# Side-chain swaps in a minibinder against an endonuclease

The target is an endonuclease from Candidatus Thermoplasmatota.

Target sequence: MKGTYLIVMKLHKDMSIKVGKHDMIGFMKGYYAYVGSALNGLEQRIQRHCRTDKKMHWHIDYLLMYAWVVEIFYKQNTRREECNIARIFERTFVSIPGFGCSDCSCRSHLFHGSLKKISQLASDLRMKTYLA

Starting binder sequence: MSNLSPEEYAEAMVRQLADLTPAERDREVERVYREIQEYRRGAPSSRIRSANRRILATLDEIEAQ

Here is the predicted structure of the unmutated complex.
């Protein structure tokens, strides 16, 4: 299965987190939404992000050491929509510059905002709630 | 977290949080996070997310007081 996913998580306090090898990034308390995609194995990719016994590979892996996953949305599709969805989010939410962008030309794939607004935008984009 | 579901564990923990000082609560939240993460190996991840939401909602209520 191919598609795009949105991982919604919360930091319970302000934190400075090392992301990747050399970057310390300050995160304010609150909700974050991460946009990602899978070319094959959408569910396997989502479940991988939910595990704790994994090799650190993506920027989100570092954030997930501290952030509580509260909701996951997904959209199955035959074409890549990750950057389009990220651009739509950037119009509404504060972005974390450069986060999760090593493989694309987007400005960011991580956004900070309220759970209500994140969930509403996911619904407007016709994303489904991941129930597994 | 022996035989409790993630949600049952979350309900047990939220009853304890309001009576703690802020410093005690911060330490307990970190401990609870680690316990829930280890527990998920035996439960569907959706139930882990539900437990997370329950704990976090209680923290928000306490902090709003």
């Amino acid at each position: 299965m191919k598609g795009t996913y949105l991982i919604v998580m919360k930091l319970h306090k302000d934190m400075s987190i090392k992301v990747g090898k050399h970057d310390m990034i300050g995160f304010m308390k609150g909700y974050y939404a991460y946009v990602g995609s899978a070319l094959n194995g959408l569910e396997q990719r989502i479940q991988r992000h939910c595990r704790t016994d994994k090799k650190m590979h993506w920027h989100i892996d570092y954030l997930l050491m501290y952030a509580w996953v509260v909701e996951i949305f997904y959209k199955q599709n035959t074409r890549r929509e990750e950057c389009n969805i990220a651009r739509i989010f950037e119009r509404t939410f504060v972005s974390i510059p450069g986060f999760g962008c090593s493989d694309c030309s987007c400005r960011s794939h991580l956004f900070h905002g309220s759970l209500k607004k994140i969930s509403q935008l996911a619904s407007d984009l016709r994303m489904k709630t991941y129930l597994a | 977290m022996s035989n409790l579901s993630p949600e049952e564990y979350a309900e047990a923990m939220v009853r304890q949080l309001a009576d703690l000082t802020p410093a005690e609560r911060d330490r307990e939240v970190e401990r609870v996070y680690r316990e829930i993460q280890e527990y998920r190996r035996g439960a569907p991840s959706s139930r882990i997310r539900s437990a997370n939401r329950r704990i976090l909602a209680t923290l928000d209520e306490i902090e709003a007081q």

All structures and binding effects here are predicted by computer rather than measured in a laboratory.

## Round 1

Q: In the starting binder, our first incumbent, is swapping Asn52 to Tyr and Arg53 to Tyr enhancing, neutral or detrimental for predicted affinity?

A: Strongly detrimental. On binder helix 3, Asn52 rests against target Trp68 and hydrogen-bonds to the backbone of target Val69. Arg53 bonds to the target's Val70 backbone and forms a salt bridge with its Glu71. The variant cannot be placed reliably, perhaps because bulky rings fit poorly along this strand.

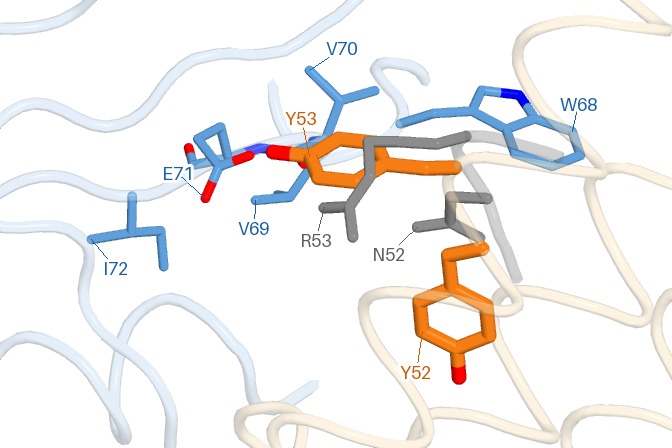
Asn52 to Tyr and Arg53 to Tyr, overlaid on the earlier pose near target Trp68 to Ile72, with old side chains gray, new ones orange and target residues blue. Only one of the repeated predictions is pictured each time, with dashes for its possible hydrogen bonds; a bond that most other predictions lack is treated as absent in the text.

## Round 2

Q: How does predicted affinity change with the binder swap Arg53 to Tyr alone?

A: Predicted affinity falls. The tyrosine hydrogen-bonds to target Glu71 and touches target Leu115, but the salt bridge and backbone bond are gone. The binder also shifts, taking its Val29 away from target His12 and Trp68. A neutral ring seems a poor substitute for arginine's charge.

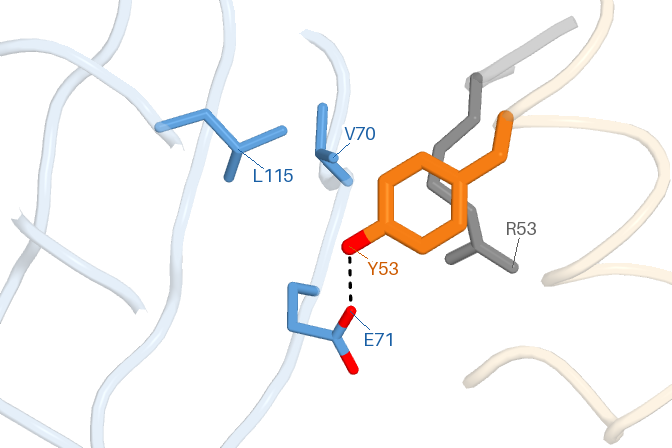
Arg53 to Tyr, with target Val70, Glu71 and Leu115.

## Round 3

Q: Are Arg40 to Phe and Asn52 to Lys likely to make the binder stickier?

A: No, it is predicted to be far less sticky. In the incumbent, Arg40 on helix 2 bonds to the target backbone at Cys50, and Asn52 does so at Val69. The variant has no dependable modelled position. Losing those bonds could explain this, but neither swap is tested alone.

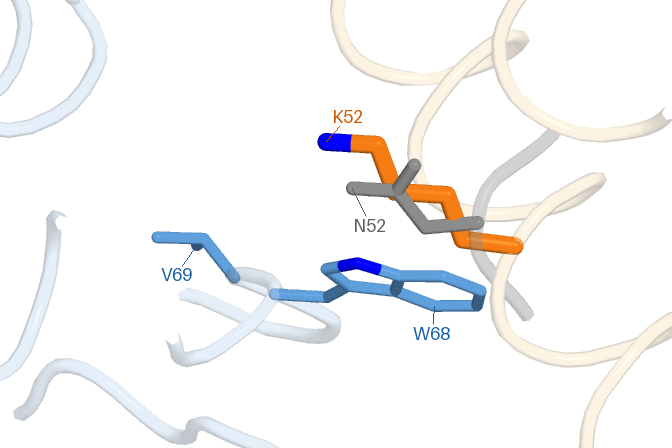
Asn52 to Lys, with target Trp68 and Val69.

## Round 4

Q: Any predicted binding penalty from changing binder Arg53 to Asp?

A: Yes, a large one, and the binder's placement becomes uncertain. Aspartate is probably too short to reach the backbone of target Val70, and it would face target Glu71 with a repelling negative charge where arginine offers a positive one.

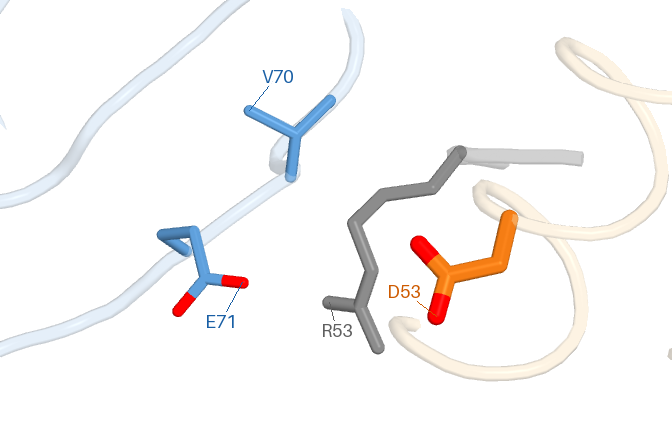
Arg53 to Asp, with target Val70 and Glu71.

## Round 5

Q: Classify the predicted effect of binder Leu56 to His with Asp60 to Gly: enhancing, neutral or detrimental?

A: Detrimental, by a wide margin. These helix 3 residues share target Lys10: Leu56 lies against it and target Trp68, while Asp60 pairs with its charge. The swaps make a greasy contact more polar and remove the acid. Either might be why no convincing complex emerges.

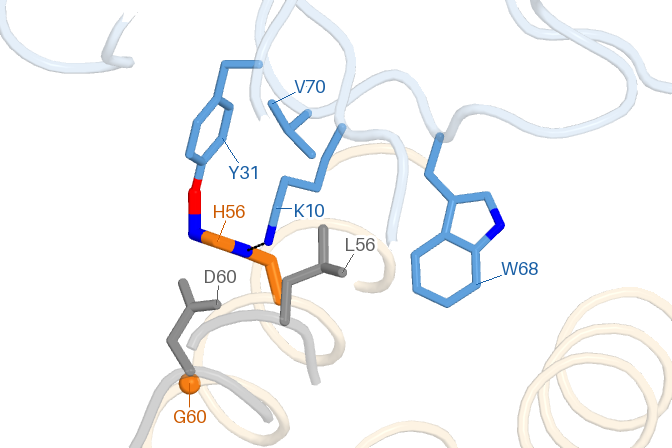
Leu56 to His and Asp60 to Gly, with target Lys10, Tyr31, Trp68 and Val70.

## Round 6

Q: What happens to predicted affinity with binder Gln37 to Leu and Arg49 to Ser?

A: It falls steeply. Arg49 on helix 3 stretches along target Val69 through Ile72 and bonds to the backbone of target Tyr130, whereas serine only grazes that area. The binder shifts, and position 37 on helix 2 trades target Thr52 for Tyr66 and Trp68. Arginine's lost reach is a plausible cause, though not an isolated one.

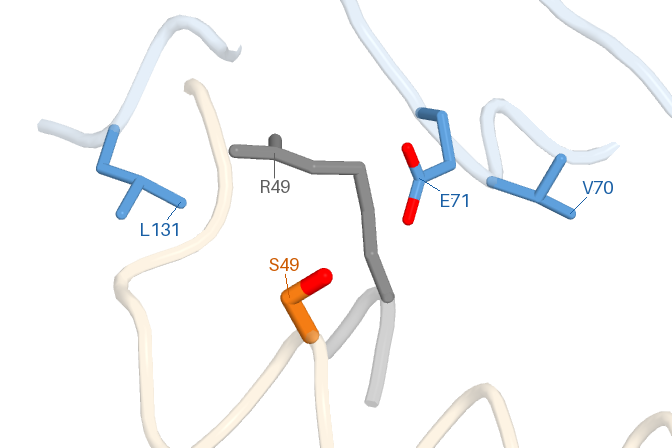
Arg49 to Ser near target Val70, Glu71 and Leu131, with the old binder overlaid on the new pose.

## Round 7

Q: Should we expect a stickier binder from Glu30 to Asp and Ser45 to Val?

A: Yes, it is predicted to be stickier, and it becomes the incumbent. On helix 2, Glu30 has no lasting partner, while Asp30 forms a salt bridge with target Lys13 and touches target Tyr66. On helix 3, Ser45 merely brushes target Ala132, while Val45 nestles among target Gln47, Cys50 and Tyr130, a patch that seems to suit a small nonpolar group.

Elsewhere, binder Asp26 gains contact with target Lys13, and binder Arg40 releases target Cys50. Either swap, or both, may supply the gain.

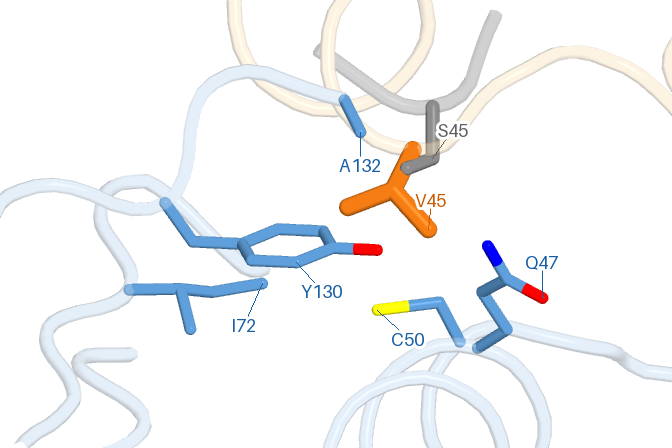
Ser45 to Val, with target Gln47, Cys50, Tyr130 and Ala132.

## Round 8

Q: Is a binding penalty predicted for binder Arg27 to Glu?

A: None to speak of, and no bonus either, so the incumbent stays. Both side chains at this helix 2 position only skim target Lys13, which may be why reversing the charge matters so little.

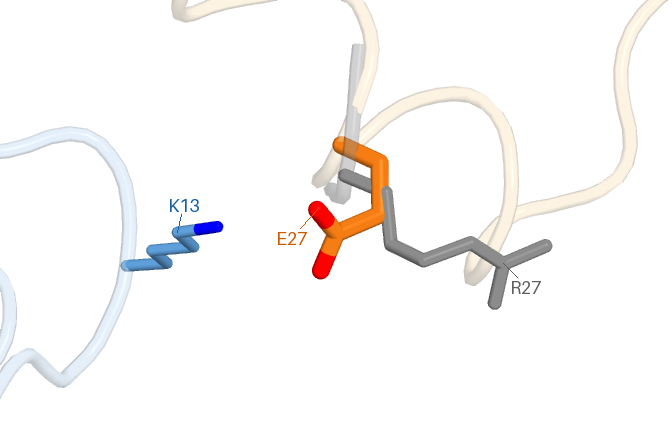
Arg27 to Glu, with target Lys13.

## Round 9

Q: Are binder Asp30 to Glu and Arg40 to His together enhancing, neutral or detrimental for modelled affinity?

A: Detrimental. Glu30 keeps the salt bridge to target Lys13 but loses touch with target Tyr66. Position 40 goes from a faint contact with target Trp68 to nothing steady. The shorter acid may fit better at 30, although the histidine could share the blame.

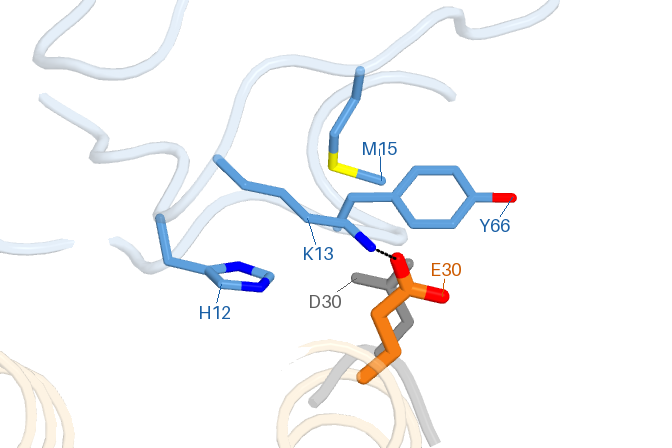
Asp30 to Glu, with target His12, Lys13, Met15 and Tyr66.

## Round 10

Q: How does predicted affinity respond to binder Asp26 to Glu and Val29 to Thr?

A: It drops. Both helix 2 positions keep their partners, 26 with target Lys13 and 29 with target His12, so the contacts do not explain the decline.

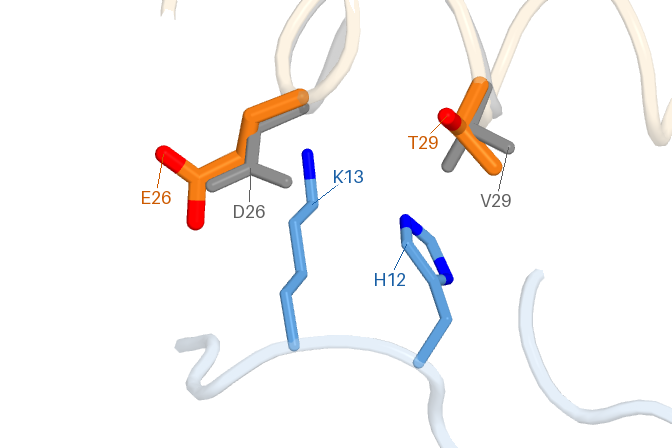
Asp26 to Glu and Val29 to Thr, with target His12 and Lys13.

## Round 11

Q: Is the binder likely to be stickier with Tyr33 to Gln and Arg53 to Lys?

A: No, the prediction is less sticky. Tyr33 on helix 2 spreads across target Met65 through Trp68 and bonds to the target backbone at Leu64 and Ala67. Glutamine bonds at Tyr66 instead and covers less of that stretch. Lys53 keeps the salt bridge to target Glu71 but lacks the bond to target Val70. Both swaps thin the interface, so both may contribute.

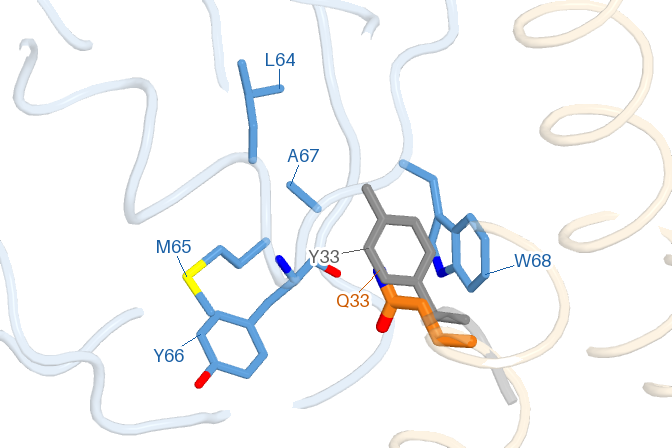
Tyr33 to Gln, with target Leu64 through Trp68.

## Round 12

Q: Any computed binding penalty from binder Asp26 to Ser and Glu63 to Arg?

A: None; it's a bonus, and both swaps enter the incumbent. Their own contacts do not explain why. Ser26 holds target Lys13 more loosely than Asp26, and on helix 3, Arg63 finds no regular partner where Glu63 grazes target Lys29.

The benefit may be indirect. Binder Val29 regains target Trp68, binder Asp30 bonds to target His12, and binder Arg34 bonds to the backbone of target Met65, although binder Tyr33 gives up some contact.

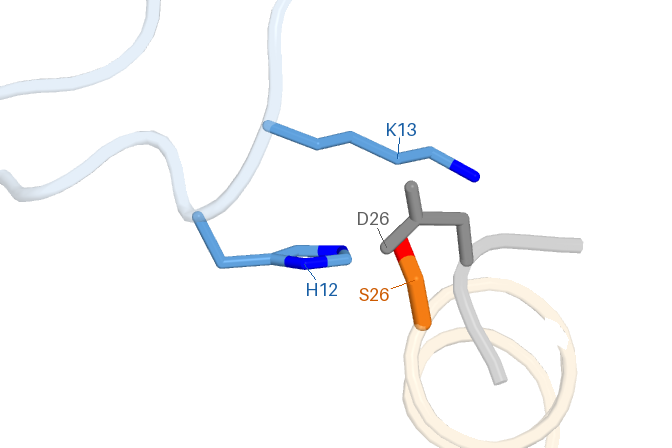
Asp26 to Ser, with target His12 and Lys13.

## Round 13

Q: How would you classify binder Val29 to Ala with Val45 to Lys: enhancing, neutral or detrimental?

A: Severely detrimental to predicted affinity, with no trustworthy bound arrangement. Alanine offers less surface than Val29 to target His12 and Trp68. Lysine brings a long, charged chain to the spot where Val45 meets target Gln47, Cys50 and Tyr130. Either could disrupt the fit.

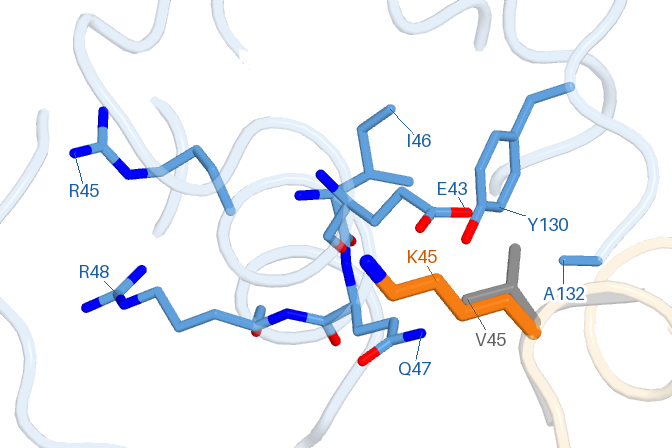
Val45 to Lys, overlaid on the earlier pose near target Ile46, Gln47 and Tyr130.

## Round 14

Q: Which way does predicted affinity move with binder Tyr33 to Val and Arg34 to Leu?

A: It falls sharply. Val33 still touches target Trp68, as Tyr33 does in this incumbent, while its helix 2 neighbour Leu34 loses arginine's bond to the backbone of target Met65. That lost bond may matter, as may the smaller side chain at 33, but this round cannot separate them.

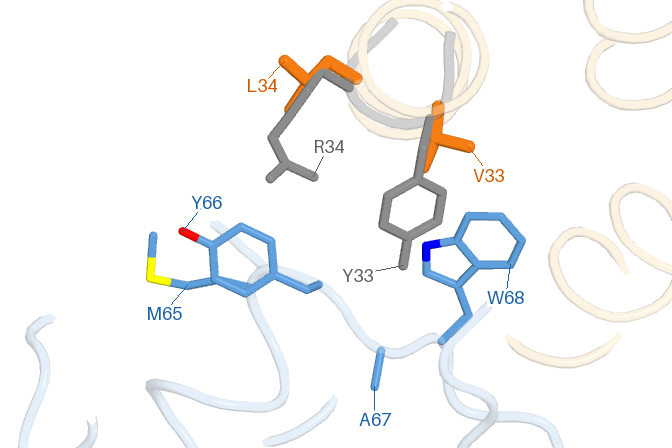
Tyr33 to Val and Arg34 to Leu, with target Met65 through Trp68.

## Round 15

Q: Are Val45 to Arg and Arg53 to Lys likely to give a stickier binder?

A: No, it is expected to be much less sticky, and its position on the target is unresolved. Arginine may be too large and polar for valine's niche beside target Cys50. Lys53 is compatible with a defined complex in round 11, which casts suspicion on position 45, though the rest of the binder differs too.

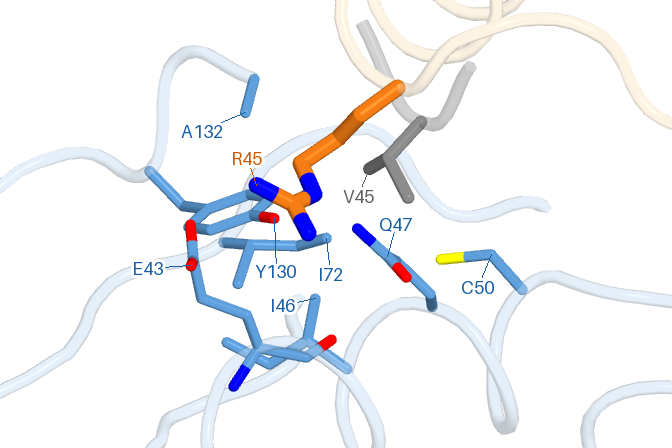
Val45 to Arg, overlaid on the earlier pose near target Gln47, Cys50 and Tyr130.

## Round 16

Q: Does binder Ile55 to Gly carry a predicted binding penalty?

A: No, it brings a bonus, and this variant is the new incumbent. Ile55 on helix 3 leans on target Trp68, which glycine hardly reaches. Binder Val29 and Leu59 also leave that ring, while binder Tyr33 regains target Tyr66 and Ala67, including the Ala67 backbone bond. Glycine usually destabilizes a helix, but here removing bulk may let Tyr33 settle more closely.

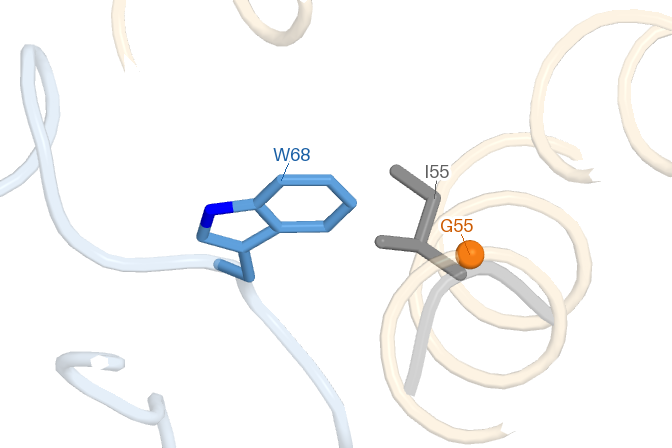
Ile55 to Gly, with target Trp68.

## Round 17

Q: Is binder Arg41 to Tyr enhancing, neutral or detrimental for computed affinity?

A: Highly detrimental. Arg41, in the loop between helices 2 and 3, forms a salt bridge with target Asp53. The variant docks differently, with Tyr41 bonding to target Glu71 and touching target Thr129. This lone swap suggests that the charge pair helps orient the binder.

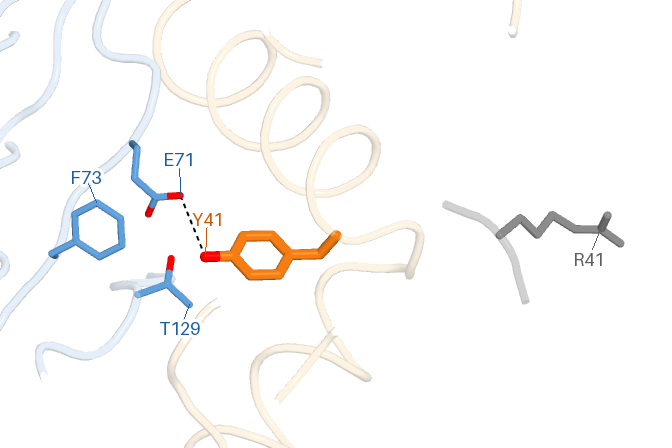
Arg41 to Tyr near target Glu71, Phe73 and Thr129, with the old binder overlaid on the new pose.

## Round 18

Q: What change in predicted affinity follows binder Val29 to Ser and Arg49 to Val?

A: A large fall. Arg49 pairs with target Glu71, lies against target Val70 and bonds to the backbone of target Tyr130, while valine holds on to nothing. The binder sits differently, with position 29 leaving target His12 to bond to the backbone of target Cys50. As in round 6, losing Arg49 is a likely contributor.

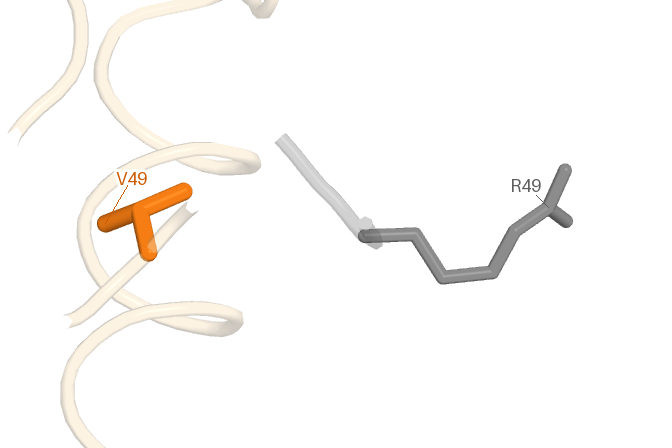
Arg49 to Val, with the old binder overlaid on the new pose and no target residue near enough to draw.

## Round 19

Q: Any expected binding penalty from binder Arg49 to Pro?

A: Yes, a heavy one, and no reliable docking is found. Proline cannot reproduce arginine's links to target Glu71 and Tyr130, and it may also distort helix 3. This swap isolates position 49, though it cannot distinguish lost contacts from a disturbed backbone.

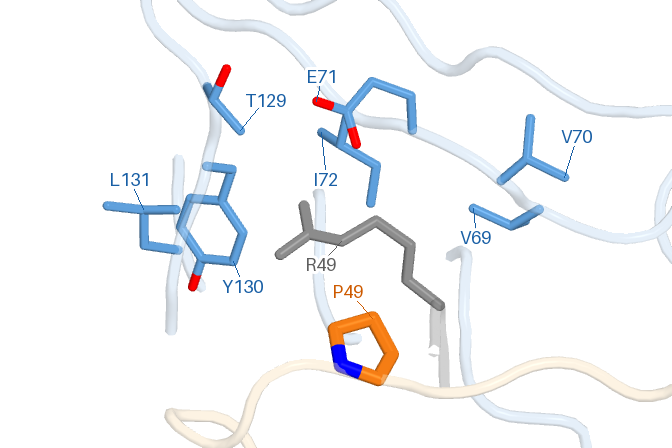
Arg49 to Pro, overlaid on the earlier pose near target Val70, Glu71 and Tyr130.

## What the predictions favor

The best design overall is the round 16 variant, whose predicted binding is far better than that of the starting binder. It carries Asp26 to Ser, Glu30 to Asp, Ser45 to Val, Ile55 to Gly and Glu63 to Arg.

Final binder sequence: MSNLSPEEYAEAMVRQLADLTPAERSREVDRVYREIQEYRRGAPVSRIRSANRRGLATLDEIRAQ

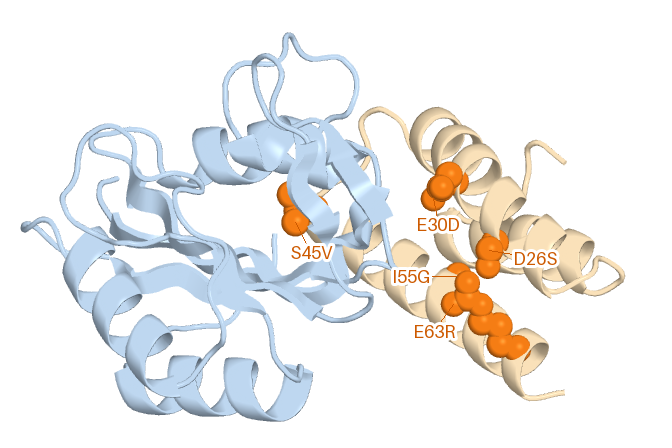
The whole final complex, with the target pale blue, the binder pale orange and side chains that differ from the start as orange spheres.

On binder helix 3, the predictions favor arginines at 49 and 53, which both pair with target Glu71 and bond to the target backbone. They also favor a compact nonpolar residue at 45, facing target Gln47, Cys50 and Tyr130. Binder Asn52, Leu56 and Asp60 cover the region around target Trp68, Val69 and Lys10, although these, like position 45, are tested only in paired swaps. At 55, glycine is preferred to isoleucine. In the final model, binder Arg63 bonds to target His12 but lies near the like charge of target Lys29, and its own value is uncertain.

On helix 2, paired swaps point to valine at 29 against target His12, a short acid at 30 for target Lys13, and tyrosine at 33 across target Tyr66 through Trp68. In the following loop, arginine at 41 is favored opposite target Asp53.

The predictions argue against an acid or a tyrosine at binder position 53, short side chains or proline at 49, and tyrosine at 41. With less certainty, they also discourage long, positively charged residues at 45, larger ones at 52 and smaller ones at 33.